# Shaping a minibinder for a poly(A)+ RNA export protein

A tyrosine in one of the target's loops lies against a lysine, a tryptophan and the backbone of our starting binder. The target is the poly(A)+ RNA export protein of Encephalitozoon, and the binder has 63 residues. Every structure and outcome here comes from computation, not from an assay.

Target: MSHELSCIPQETITSMSYDGDLLVSLWSGELILYSGATFEAKVLVKTEMPITKTAFAPEIVTGDIEGCVRVYDRSLSETLKIQSGVGGIQLLHGYRGCVVAGGWGRRIAFISGCVENVLDTEKKVYCSDLGGDILLVGQQECVVGYDLRTNAIFFTRRFNMLVRSLALVSGGFFAGTTDGRIYYEDFEDRSRSYVFNAHCSVSGDSKIFYPVNSMAVGRYLVSGGSDGKVLRWKLGPKKTYKEIAGDGVGVSSLCMVGEKVAVGFSYSYDRGPCRDACRSRVAVVDL

Starting binder: MYKVEYSGDTYFIKDPDTGKWSKAWINNSTVFSVKVILYIKDADGELIKFRYDKETDEIEKLN

Co-folded model of the target and the binder:
Amino acid sequence: MSHELSCIPQETITSMSYDGDLLVSLWSGELILYSGATFEAKVLVKTEMPITKTAFAPEIVTGDIEGCVRVYDRSLSETLKIQSGVGGIQLLHGYRGCVVAGGWGRRIAFISGCVENVLDTEKKVYCSDLGGDILLVGQQECVVGYDLRTNAIFFTRRFNMLVRSLALVSGGFFAGTTDGRIYYEDFEDRSRSYVFNAHCSVSGDSKIFYPVNSMAVGRYLVSGGSDGKVLRWKLGPKKTYKEIAGDGVGVSSLCMVGEKVAVGFSYSYDRGPCRDACRSRVAVVDL
Amino acid sequence: MYKVEYSGDTYFIKDPDTGKWSKAWINNSTVFSVKVILYIKDADGELIKFRYDKETDEIEKLN
């Protein structure tokens, strides 16, 4: 069973997050809060710059393409606006009462009313996930794990392709790359690590690879790619999947909504400068 | 001059005169190359073509 959200502007859906209600951000600078009970729009605000990330921390927070962090209450009244100094925001989380922001400026800022602390990164930040005290940070082809109790690096892994998405699980993580693969990496036991093809297709005698733009983990791993497919994975000895949603445009964002997944469909700009009759939509889909 | 940022295969170009960020189309045949071909639309809807070098962070307008 699925439910499409109404009143989605025809613009790229950049980020989604959920904490009782569903938060949707767009390239237009629009931010929309949807009821988690009815999936009706509750309130909408608009900023000047593209919003690149949203989160609950536990307040509503956004980061934009210029590095501005905004905090809102649940009525979407702005309560804080601060320049993070991290460049365009690609990492946005809550941790122990701080907003954690990172981006193209090669740094991660911890914000509580003002910037309280900064970690420099070797490479630009492109993606992340946070769970417990672990912050995973995609830095181009590398994933770096930080223990936020000490801000020390405890894990580093280089991949052969740019890391596009990250998902923490118990004892390890999944990494989605621009060549359509998903890696599992165990923090302690390399023999449990593996890789599989996720978002690729055959066209004639060619294989086409699509970035794994977003992943979500609930009872299953769910992945979304620029091929417009949403895949639910069974990760036994064979890695099998079910396509639970799909569109002719790409998947730009996923997030868990209880036992369901919210999917943001947006054109990925990977098919050249042809007509971009980009039809953005958000669907909430059963696993 | 124009500024390029990217996340995975998604590219963004900032116009130096207006400060506006645009999403760029990528020429798919260059997606795995060091030098990628990118396109944006100008204010009149006409395409601007670029070559972007991922190693040097240099961008060249081609038209």

Each round edits the binder and compares the result with the incumbent, the best design so far.

## Round 1: F12M/W25S

Is the F12M/W25S version predicted to bind better than the incumbent?

Prediction: No, it is a poorer binder.

Binder M12 keeps the phenylalanine's contacts with target W27 and W104. The small S25 still touches target G272 and P273, but loses Y267, Y269 and a hydrogen bond. Lost aromatic packing is a plausible cause, though methionine may contribute.

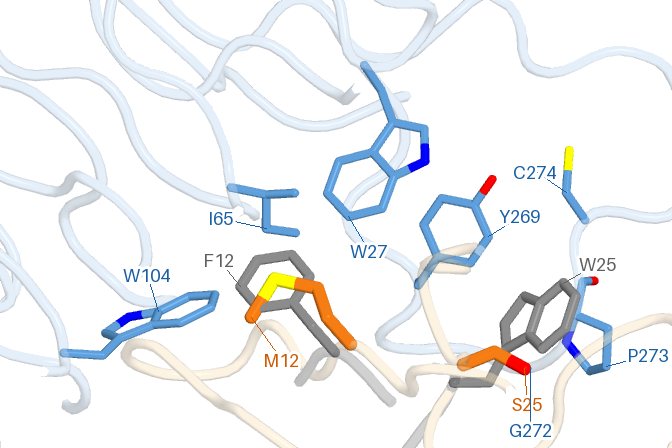
W25S and F12M near target W27, W104, Y269 and P273, with old side chains gray, new ones orange and target residues blue. Dashes in these pictures mark polar contacts in a single prediction; only those that persist from model to model count as bonds in the text.

## Round 2: E5I/K14R

What is the expected outcome of E5I/K14R?

Prediction: Probably greatly diminished binding.

In the incumbent, binder E5 forms a salt bridge with target K124, and binder K14 with target E66. Isoleucine cannot pair charges, while arginine can. The variant cannot be placed reliably, so its contacts offer no explanation.

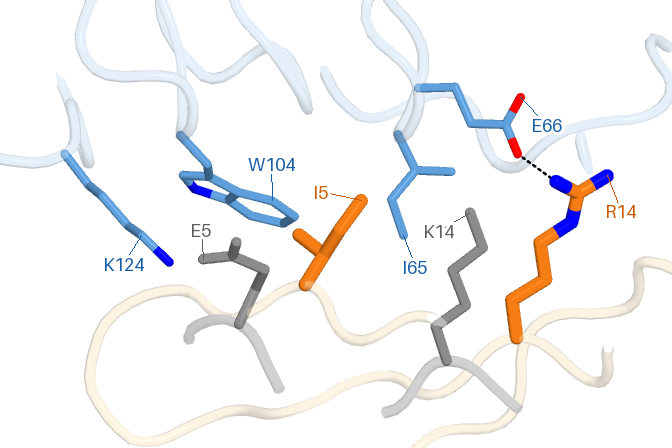
E5I and K14R with target I65, E66, W104 and K124.

## Round 3: A24I/L47F

Is A24I/L47F modelled as affinity-enhancing, affinity-reducing or affinity-neutral?

Prediction: Strongly affinity-reducing.

Binder position 24 still only grazes target Y269, and position 47 still rests on target P273. However, binder K23 and I26 lose their hydrogen bonds to Y269, suggesting that the added bulk shifts the binder against this loop.

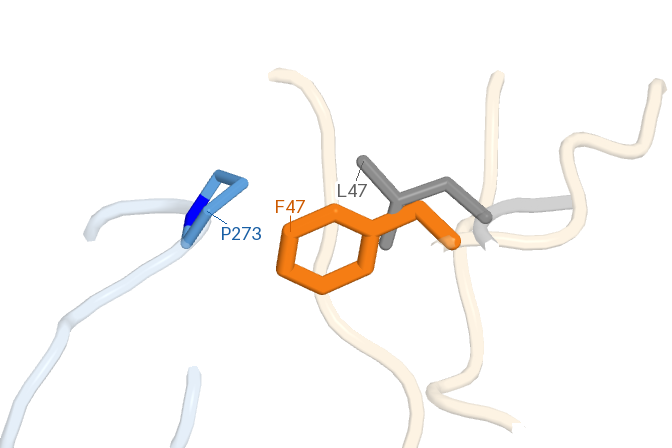
L47F beside target P273.

## Round 4: S7D/I26V

Would we expect S7D/I26V to bind more weakly than the incumbent, or more strongly?

Prediction: More strongly, most likely.

Binder loop position 7 trades a hydrogen bond with target Q90 for a salt bridge and a backbone hydrogen bond with target R164. The smaller V26 keeps its backbone bond to target Y269 and adds one to G272. Either edit could be responsible, and both enter the new incumbent.

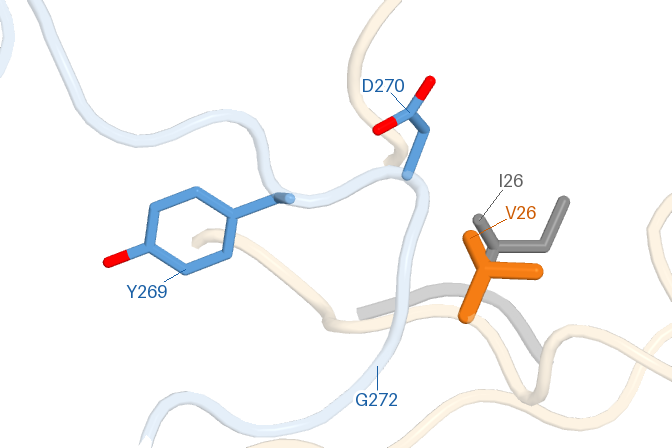
I26V with target Y269, D270 and G272.

## Round 5: E5D/K23Q

Does E5D/K23Q make a better predicted binder than the incumbent?

Prediction: No, a far poorer one.

Binder D5, though shorter, still reaches target W104 and K124. Binder Q23 retains contact with target T12, W27 and Y269, but has no charge to pair with E11. That missing salt bridge is the likelier culprit.

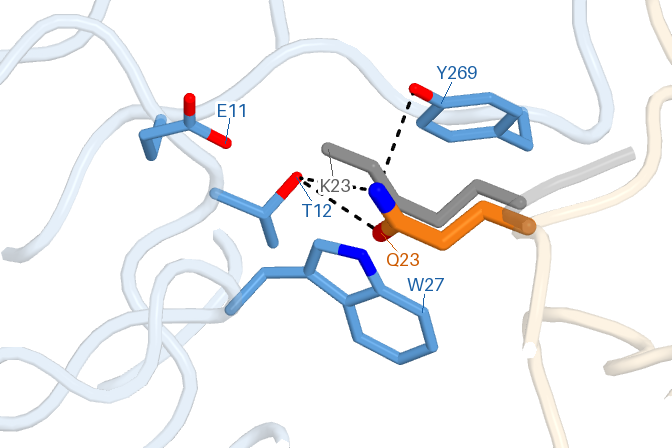
K23Q with target E11, T12, W27 and Y269.

## Round 6: T10L/W21Y

What should we expect from T10L/W21Y?

Prediction: Probably much weaker binding.

Binder L10 lies against target Y269, as threonine does. On the third strand, Y21 still covers target W27 and I65 but loses the hydrogen bond to E66, perhaps because its hydroxyl cannot stand in for the indole NH. Binder Y6 and D7 also lose backbone bonds.

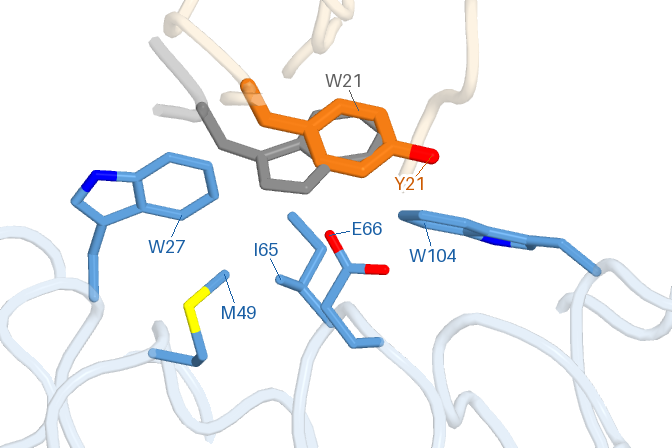
W21Y with target W27, M49, I65, E66 and W104.

## Round 7: E5Q/D7L

How would you classify the predicted effect of E5Q/D7L on affinity?

Prediction: Affinity-reducing.

Binder Q5 turns the salt bridge with target K124 into a hydrogen bond. Binder L7 nestles against target Q90, Y126 and R164 without pairing with the arginine's charge. Neutral contacts seem a poor exchange for these ion pairs.

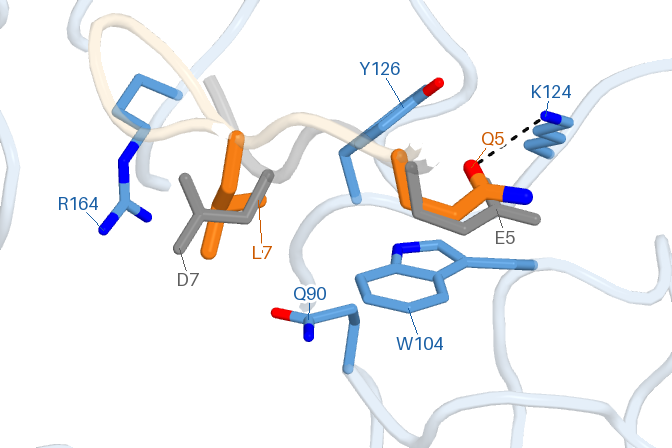
D7L and E5Q with target Q90, W104, K124, Y126 and R164.

## Round 8: D9N/W25F

Should D9N/W25F bind more weakly or more strongly in the model?

Prediction: More strongly, most likely.

Binder D9 sits near the like charge of target D270. Asparagine removes that presumed repulsion, keeps the hydrogen bond to target S226 and adds one to S268. Binder F25 loses tryptophan's hydrogen bond but preserves its packing on target Y267, Y269, G272 and P273. The pair joins the incumbent, their separate contributions unknown.

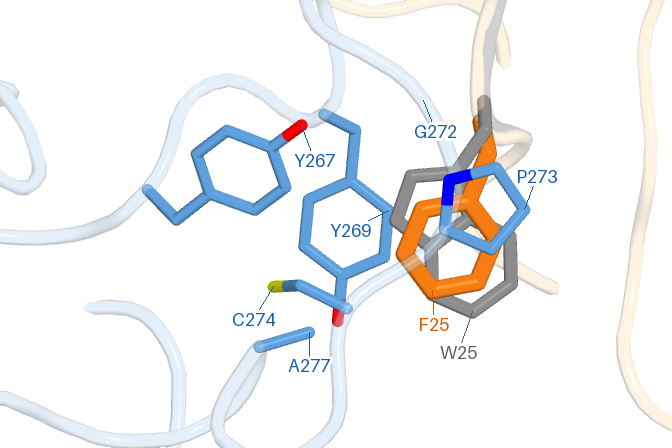
W25F with target Y267, Y269, G272 and P273.

## Round 9: Y6V/T10H

Is the Y6V/T10H version a better binder than the incumbent, as computed?

Prediction: No, they are on par, and the incumbent stays.

Binder position 6 gives up packing on target L162 and gains a backbone bond to K124. Position 10 moves from target S268 and Y269 to R164. Binder N9 loses its hydrogen bonds while D7 gains contacts with target W104, so losses and gains may cancel.

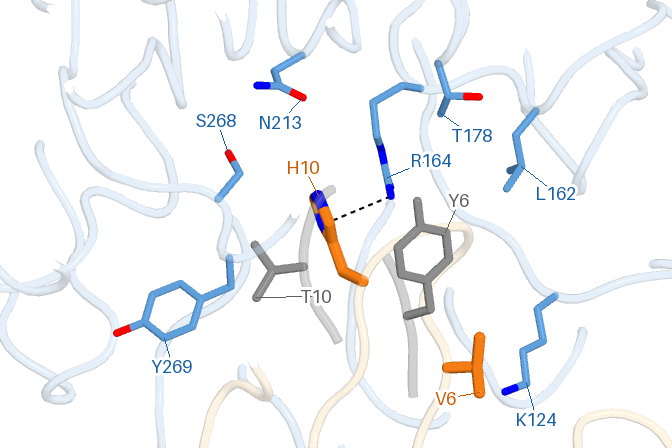
Y6V and T10H with target K124, L162, R164, S268 and Y269.

## Round 10: D7G/F12L

What is the expected outcome of D7G/F12L?

Prediction: Probably sharply diminished binding.

Binder G7 forfeits both the salt bridge and the backbone bond to target R164. On the second strand, L12 keeps target W27 and W104 but no longer reaches I65. Both losses could matter.

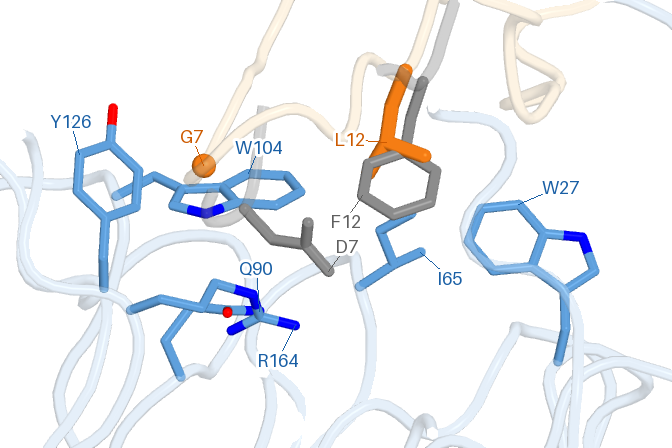
F12L and D7G with target W27, I65, W104 and R164.

## Round 11: E5R/V26P

Is E5R/V26P predicted to enhance affinity, reduce it or leave it alone?

Prediction: Strongly affinity-reducing.

Binder R5 still lies on target W104, but the charge reversal ends its salt bridge with K124. Binder P26, which has no backbone NH, loses the bonds to target Y269 and G272. Either could explain the drop.

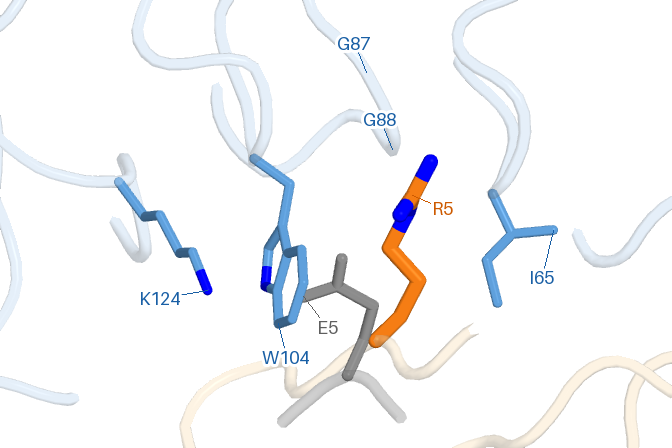
E5R with target I65, W104 and K124.

## Round 12: N9P/V26T

Would N9P/V26T be expected to bind more weakly than the incumbent, or more strongly?

Prediction: Probably neither; they are roughly equal, so the incumbent stands.

Binder P9 replaces hydrogen bonds with packing against target R164, P211, S268 and D270. Binder T26, shaped like valine, keeps the backbone bonds and adds one to target R271. Asparagine's hydrogen bonds appear replaceable, at least in this pairing.

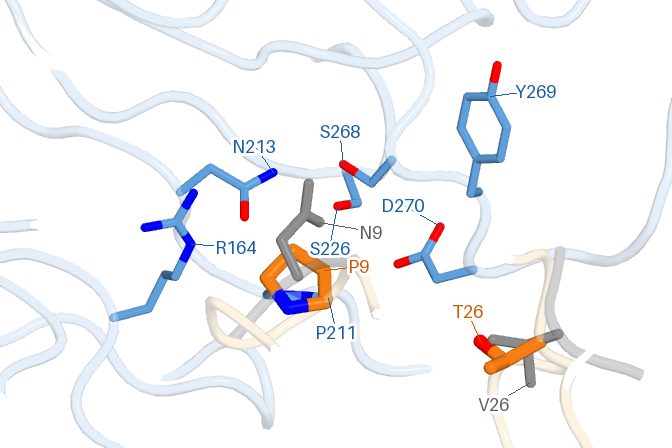
N9P and V26T with target R164, P211, S226, S268, Y269 and D270.

## Round 13: G8Y/F12I

Is G8Y/F12I predicted to outdo the incumbent?

Prediction: No, it is a much poorer binder.

Binder Y8 packs against target T178 and P211, which glycine only brushes, and I12 keeps phenylalanine's partners. Yet binder D7 loses its backbone bond to target R164. The tyrosine may crowd the loop, or isoleucine may fit less well than a flat ring.

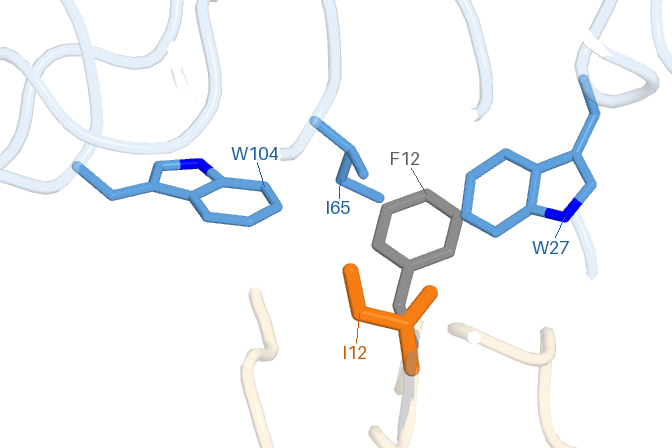
F12I with target W27, I65 and W104.

## Round 14: K23F/Y39L

What do we expect of K23F/Y39L?

Prediction: Probably diminished binding.

Binder F23 lies against target T12, W27 and Y269, but loses lysine's hydrogen bonds and its salt bridge to E11. Binder position 39 makes no lasting target contact before or after. As with glutamine, the missing charge is the natural suspect.

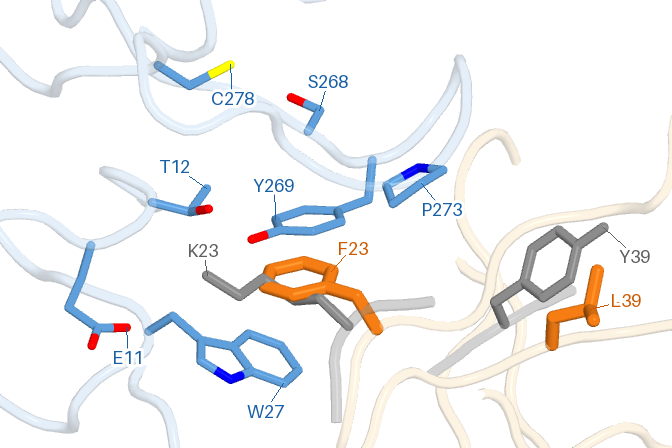
K23F and Y39L with target E11, T12, W27 and Y269.

## What this target wants

The best design carries S7D/D9N/W25F/I26V. It is predicted to bind far better than the start, with a confidently modelled interface.

Final binder: MYKVEYDGNTYFIKDPDTGKWSKAFVNNSTVFSVKVILYIKDADGELIKFRYDKETDEIEKLN

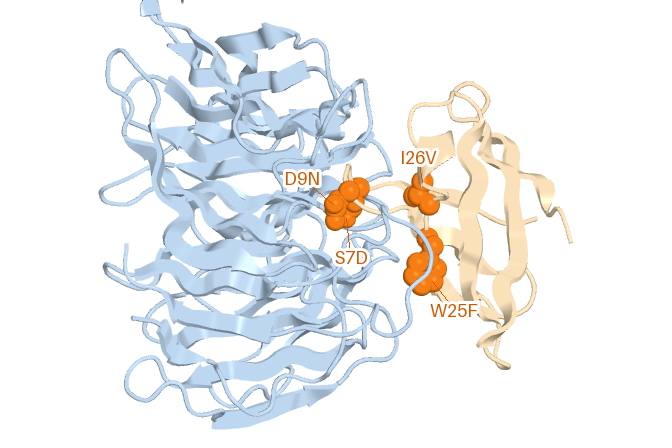
The final complex, target pale blue and binder pale orange, with side chains that differ from the start as orange spheres.

Because the edits come in pairs, each preference is an inference. The predictions favor complementary charges: binder E5 with target K124, D7 with R164, K14 with E66, and K23 with E11. They favor aromatic binder residues F12 and W21 over target W27 and I65, and F25 along the target loop from Y267 to P273. Binder position 26 suits valine or threonine, with its backbone bonded to that loop, and position 9 suits an uncharged residue near target D270. Positions 6 and 10 seem more forgiving.

The predictions argue against breaking those ion pairs, replacing binder F12 or W21, putting serine at 25 or proline at 26, and adding bulk at 8, 24 or 47.